The target was a phosphotransferase system EIIB component type 2/3 domain-containing protein from Lactobacillaceae, and the sequence studied may represent a single domain of it.

Target sequence: MLKIVVACGSGIATSETVVGSIKTFLEKHSVTGIDVEATDFKQLSSVLANYDVYVWLAKPTPEIQEICEKEGIPDVNGVDILTGAKGDDTYLDLVNALMKLRNAS

Starting design, an 88-residue minibinder: MKSKKEREKAEREMLKEASKIMKEIKRKLKKEGKLTKLIKKEFDRFFKAAKKSKAKKAYVHAGILRLYVDDYPDLFDRAFDLFEDFLN

Here is the predicted structure of the unmutated complex.
Amino acid sequence: MLKIVVACGSGIATSETVVGSIKTFLEKHSVTGIDVEATDFKQLSSVLANYDVYVWLAKPTPEIQEICEKEGIPDVNGVDILTGAKGDDTYLDLVNALMKLRNAS
Amino acid sequence: MKSKKEREKAEREMLKEASKIMKEIKRKLKKEGKLTKLIKKEFDRFFKAAKKSKAKKAYVHAGILRLYVDDYPDLFDRAFDLFEDFLN
């Protein structure tokens, strides 16, 4: 089970929108075994190590970047997902992150 | 700035090569009885995107196939290298 966390500093509602979009994409392609959650940005540094992928809407801070590097957590730009850049090609970076994690096993 | 025609030709050539690899993977899966309806549908999406010269979309579908299929990692990696070389 891979776990994706979405967080942004502008609020939980924006993060939940991105979570919903990711879930719809995964369902369209019948991809299973992936959990997608939003978290409060203030709690991100304390919970991030429990996740496999971080989807961001603002460039990661140096602190978050260090955790991602230390824990081997790919960070993926989620801005195109939020803006509704249509079609499956919006999800290329996310799919690459998931594929690399699955192949590392 | 390179001509639009040169970029479109390079995209078609890359997609032709990647499609040959993806067809080989599909054929092997079918021979082994591993070509489920879901996997076949995603291959169809890949070939449709490739035929329309949509390199990024085709790459997404190849990546989704790699999430479904644990077999033939070397063949998948060859296809991914073609996409990465074109996109960079």

The site on the target was mostly helical. F25, K28 and H29 formed one side, together with the loop residues S30 and V31. On the other, the hydrophobic L92, V95, L98 and M99 lay beside N96, with the acidic D88 and D89 at one end and R102 and N103 at the other. The binder faced this surface mainly through helix 3, flanked by helices 2 and 4.

All structures and binding effects were model predictions, and experiments might show otherwise. Each mutant was made from, and compared with, the best design so far, termed the reference.

The first mutant combined E42Y in helix 2 with K56L in helix 3. In the starting design, E42 hydrogen-bonded to target H29, and K56 rested against target L92. The pair was strongly disfavored by the calculation and was discarded. No reliable pose emerged, and the loss could not be assigned to either mutation from this comparison alone.

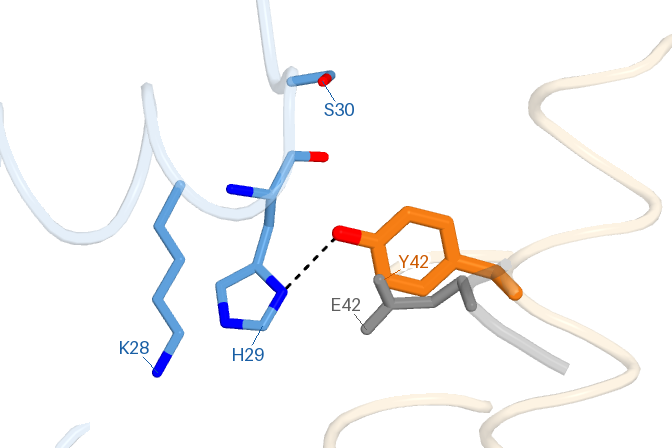
E42Y beside target K28, H29 and S30, with the old side chain in gray, the new one in orange and target residues in blue. The close-ups each come from a single predicted structure, whose polar contacts are dashed; the text goes by what most predictions agree on, which may be fewer bonds.

F80Y altered a helix 4 residue that lay against target M99. Predicted affinity was lower, so F80 was retained. The tyrosine still touched M99, leaving the contacts with no clear explanation, although its hydroxyl may have been poorly accommodated in nonpolar surroundings.

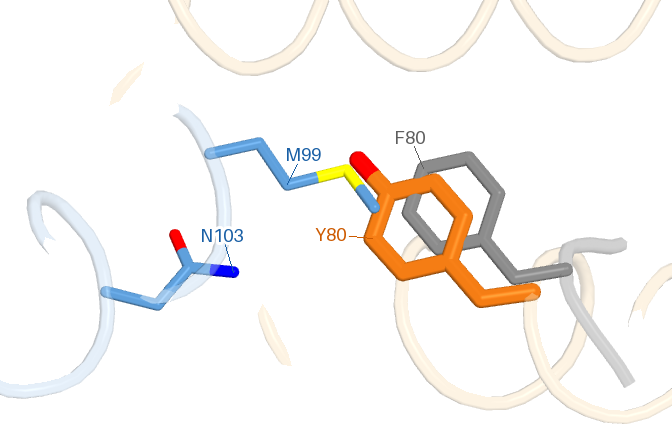
F80Y with target M99 and N103.

In helix 3, I64H replaced an isoleucine nestled among target F25, H29 and V95. This mutant was much less likely to bind, by the model, which could not place it with confidence. A flat, polar imidazole was probably a poor substitute for a branched hydrocarbon in this largely hydrophobic patch.

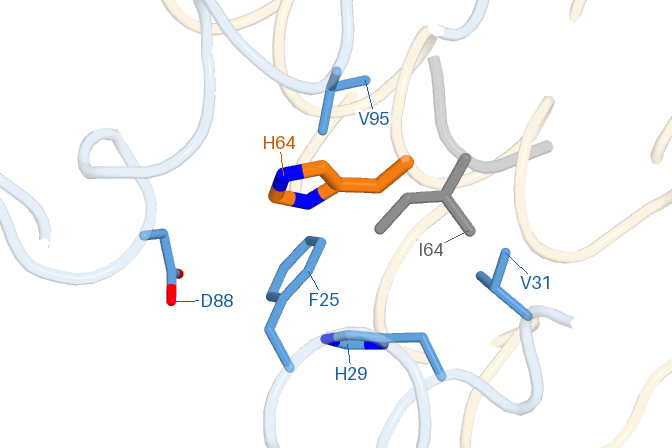
I64H among target F25, H29, V31, D88 and V95.

The binder phenylalanine that touched target M99 was next changed by F80P. The mutation was predicted to diminish binding greatly, and it gave no dependable complex. Proline removes both the aromatic ring and a backbone hydrogen-bond donor, so it may have distorted helix 4 as well as giving up the contact.

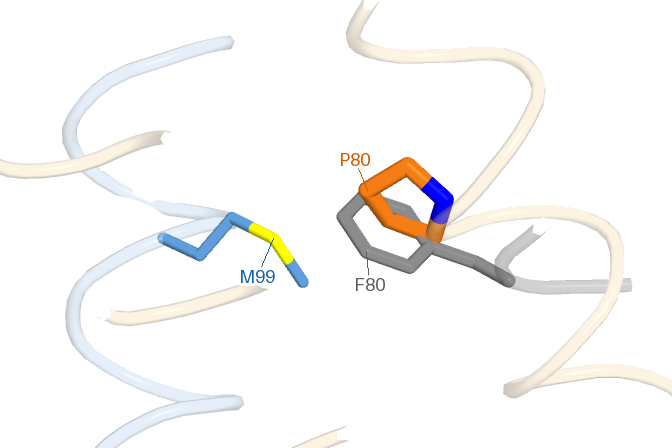
F80P next to target M99.

Farther along helix 4, E84M replaced a glutamate that only grazed target N96. The calculation disfavored it. The methionine found no stable partner on the target, although binder Y59 gained a hydrogen bond to N96. These contacts did not explain the decline; one possibility was that a charged side chain better suited the edge of the interface.

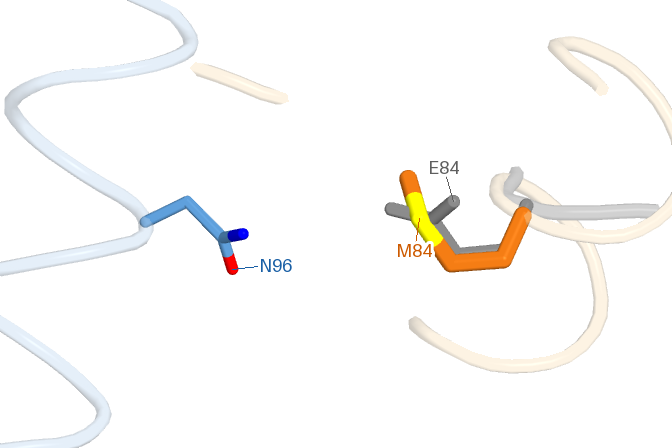
E84M near target N96.

L67K changed a helix 3 leucine that packed against target L98 and M99 and shared a backbone hydrogen bond with target R102. Predicted affinity was far lower, and the starting design remained the reference. The mutant's position on the target was uncertain, plausibly because lysine brought a positive charge to a hydrophobic surface already bordered by an arginine.

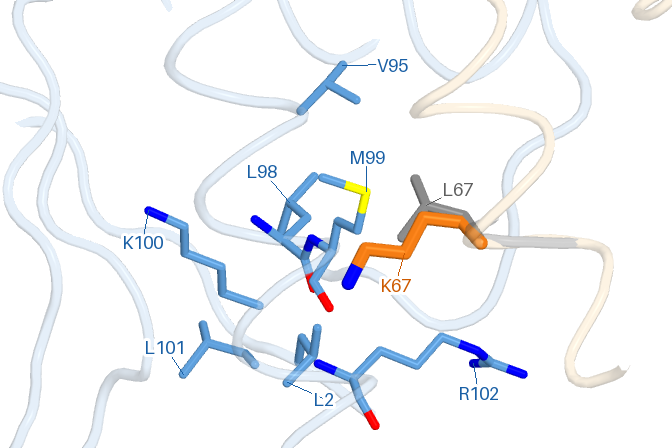
L67K laid onto the earlier design's pose, with target residues including V95, L98, M99 and R102.

In helix 2, L38P replaced a leucine in contact with S30 of the target loop. This mutation was predicted to boost binding, and the mutant became the reference. Proline only brushed S30, so direct contact did not account for the gain. Position 38 appeared to lie near the beginning of its helix, where proline is more easily tolerated and may have helped to set the backbone.

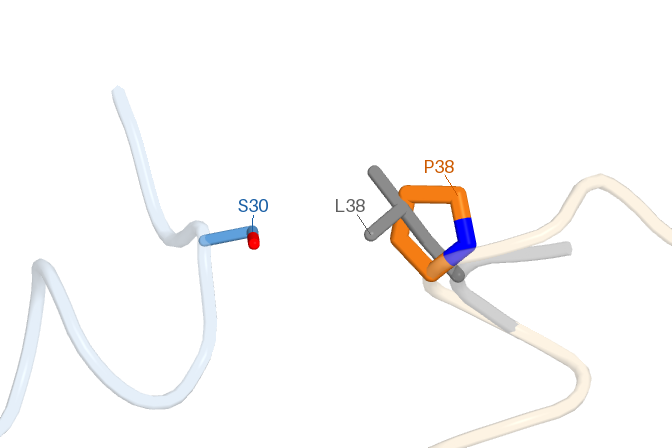
L38P beside target S30.

E42Y was then made alone on the new reference, in which the glutamate both packed against and hydrogen-bonded to target H29. By the model, the mutant was far less likely to bind, and no trustworthy pose was found. Tyrosine was therefore damaging without K56L and could have accounted for the earlier double mutant's result. Its bulk, or the loss of the carboxylate, may have upset the pairing with H29.

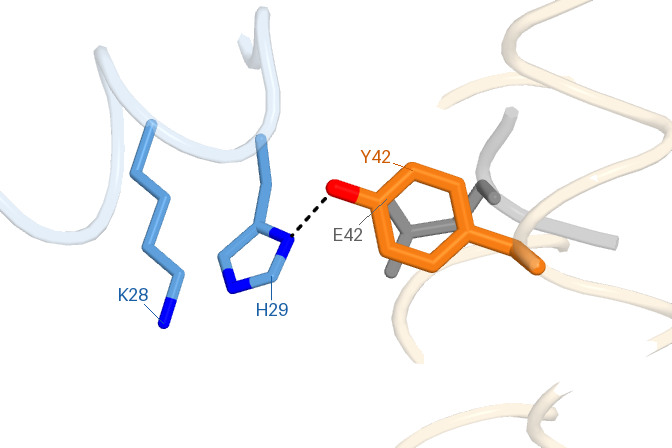
E42Y with target K28 and H29.

I64Q placed an amide where the binder's isoleucine met target F25, H29 and V95. It was heavily disfavored by the calculation, which settled on no clear binding mode. Flexible glutamine had thus fared as poorly as histidine, suggesting that the polarity they share was the problem.

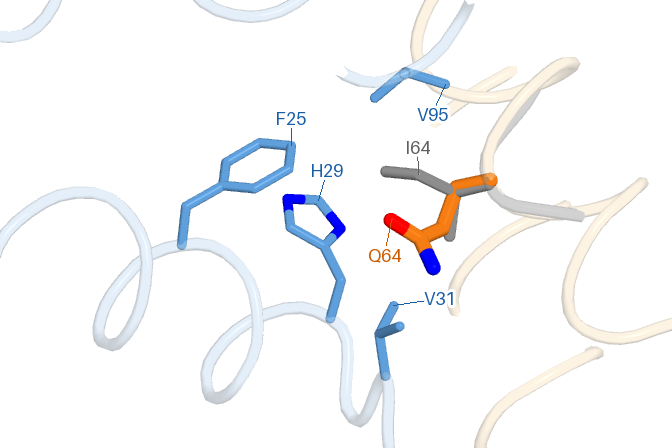
I64Q superimposed on the earlier design's pose, with target F25, H29, V31 and V95.

R66Q shortened and neutralized a helix 3 arginine that lay on target M99, hydrogen-bonded to target N103 and sat close to the like charge of target R102. Predicted affinity was much lower, and the complex could not be modelled confidently. Any relief from repulsion was apparently outweighed, perhaps because arginine's length allowed it to cover M99 and reach N103 at once.

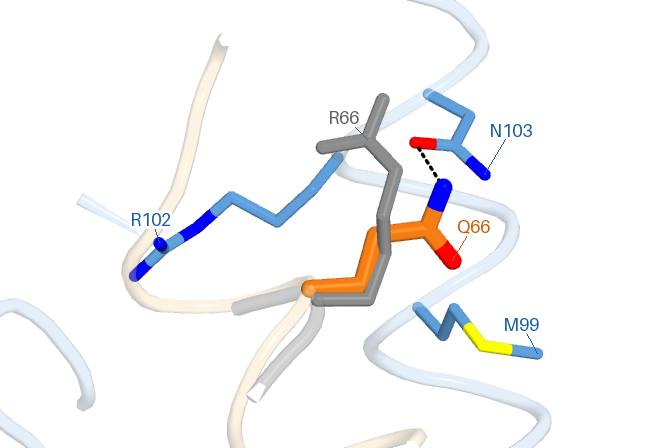
R66Q facing target M99, R102 and N103.

Y68L, also in helix 3, replaced a tyrosine that hydrogen-bonded to the backbone of target H29 and S30 and leaned on S30. The calculation strongly favored this mutant, which became the reference, now carrying L38P and Y68L. The leucine gave up those hydrogen bonds and packed against target V31, while binder P38 settled onto target S30 and binder L67 onto target R102. A smaller, nonpolar side chain probably let the surfaces fit more closely. Hydrogen bonds at an interface replace bonds to water, so their loss can cost less than improved packing returns.

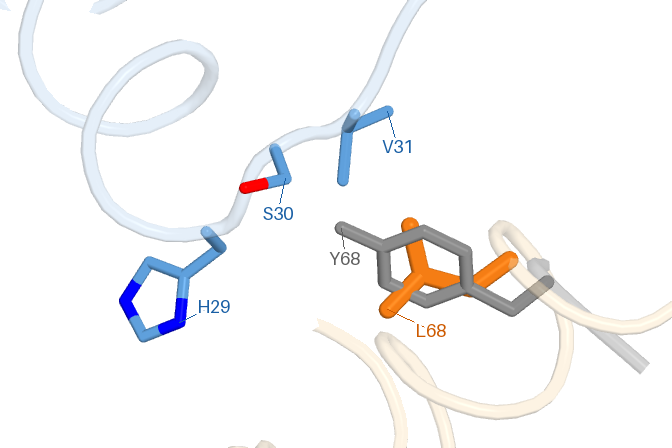
Y68L beside target H29, S30 and V31.

Toward the other end of helix 3, K56H removed a lysine that in this reference formed a salt bridge with target D89 and touched target L92. It was predicted to diminish binding and was not kept. Histidine contacted D89 without the salt bridge and no longer reached L92, while binder K57 gained a contact with target D88. The short, rigid ring may have fitted this edge of the site less well than a flexible chain.

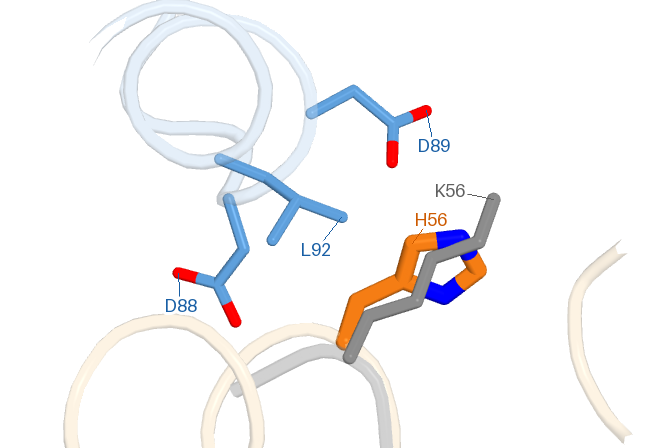
K56H with target D88, D89 and L92.

Two helix 3 mutations, K57S and G63I, were made together. K57 had only marginal contact with target D88, as did G63 with target V95 and M99. Predicted affinity was higher, and both were carried into the reference. S57 formed a backbone hydrogen bond with target D89, and I63 packed against target V95, N96 and M99. Binder R45 also gained contact with target K28, and binder H61 a hydrogen bond to D88, whereas binder K56 and I64 drew away from target L92 and V95, respectively. Filling the space left by glycine with a hydrophobic side chain was a plausible source of the gain, but neither mutation was tested alone.

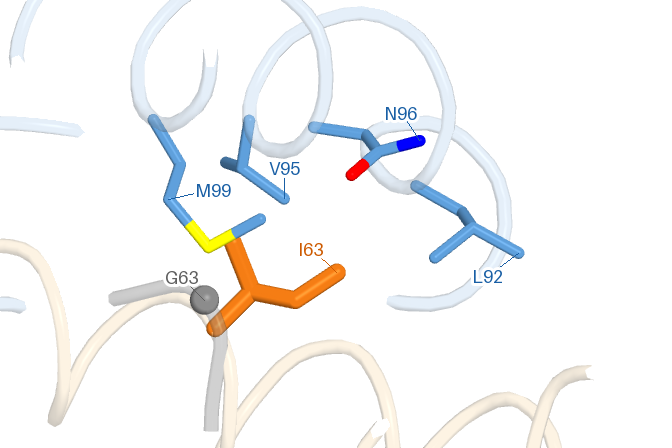
G63I with target L92, V95, N96 and M99.

L67M exchanged the binder leucine that now touched target L98, M99 and R102 and retained its backbone hydrogen bond with R102. The mutant was about as likely to bind, by the model, and the reference was unchanged. Methionine kept L98 and M99, lost R102 and reached target V31 and V95. Among other shifts, binder V60 gained contact with V95, and binder R66 lost its hydrogen bond to target N103. The gains and losses seemed to cancel, consistent with a position that accepted more than one hydrophobic shape.

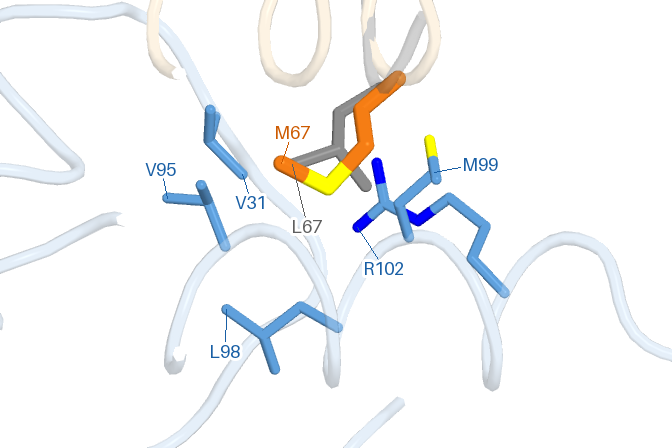
L67M among target V31, V95, L98, M99 and R102.

R66F and L67D changed two neighbors in the binder: the arginine that engaged target M99 and N103, and the leucine that covered target L98, M99 and R102. Together they were predicted to diminish binding severely. F66 lay against M99 and N103 without a hydrogen bond, and D67 formed a salt bridge with R102 but abandoned L98 and M99. More distant contacts also disappeared, including those of binder P38 with target S30 and binder S57 with target D89. The salt bridge apparently could not repay these losses, although the mutations' separate shares were unknown.

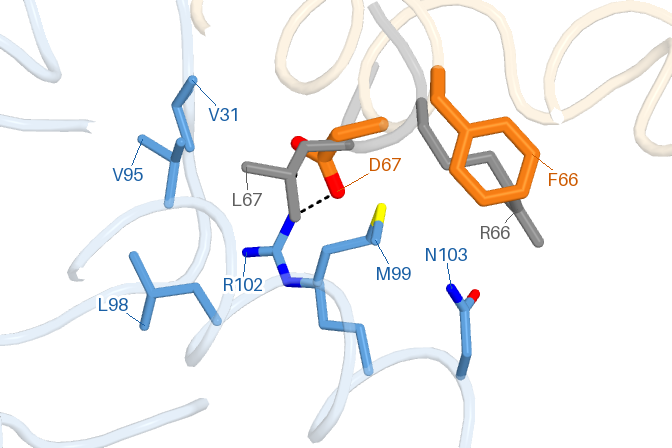
R66F and L67D with target residues including L98, M99, R102 and N103.

K56E reversed the charge of a binder lysine that by this stage simply rested against target D89. Predicted affinity was essentially unchanged, and the reference kept its lysine. Glutamate sat near the like charge of D89 but touched target L92, while binder V60 lost contact with target D88. Packing on L92, which histidine had lacked, may have offset the repulsion; a positive charge at position 56 appeared dispensable in this background.

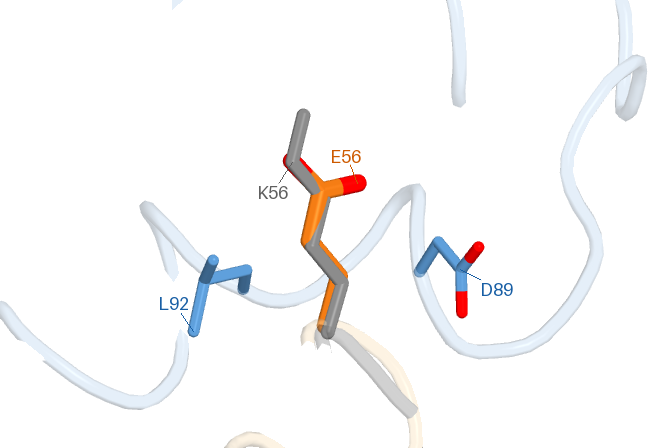
K56E beside target D89 and L92.

E42H replaced the helix 2 glutamate that lay against target H29 and hydrogen-bonded to it. The mutant was strongly disfavored by the calculation. Histidine preserved both interactions, yet binder P38, R45 and S57 lost their respective contacts with target S30, K28 and D89, while binder K56 regained target L92. Taken with E42Y, this suggested that glutamate's charge or shape mattered beyond the hydrogen bond itself, and that a ring here disturbed the seating of the binder.

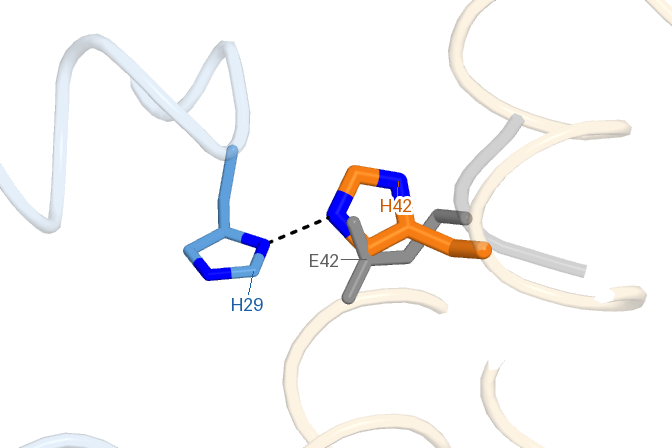
E42H next to target H29.

The best design overall carried L38P, K57S, G63I and Y68L. Its predicted affinity was far higher than that of the starting design, and its interface was modelled with confidence.

Final sequence: MKSKKEREKAEREMLKEASKIMKEIKRKLKKEGKLTKPIKKEFDRFFKAAKKSKAKSAYVHAIILRLLVDDYPDLFDRAFDLFEDFLN

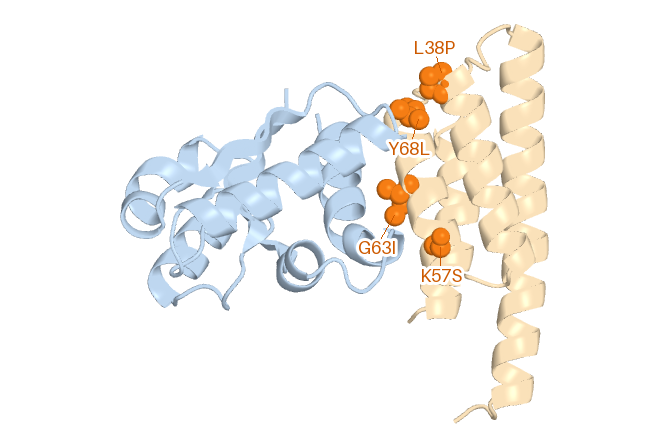
The whole final complex, with the target in pale blue, the binder in pale orange and the side chains that differ from the start as orange spheres.

Against this target, the predictions favored a binder helix with a continuous aliphatic face: I64 against target F25 and H29, leucine or methionine at position 67 over target L98 and M99, and leucine in preference to tyrosine at position 68 beside target V31. I63, over target V95 and M99, was favored jointly with S57 near target D89. Around this core, the preferred binder residues were glutamate at position 42 for target H29, arginine at 66 spanning target M99 and N103, phenylalanine at 80 on M99, proline at 38 beside the target loop, and glutamate over methionine at 84. Binder position 56 accepted either charge, although histidine was disfavored. The predictions argued against polar or charged side chains at binder positions 64 and 67, rings at 42, glutamine at 66, and tyrosine or especially proline at 80.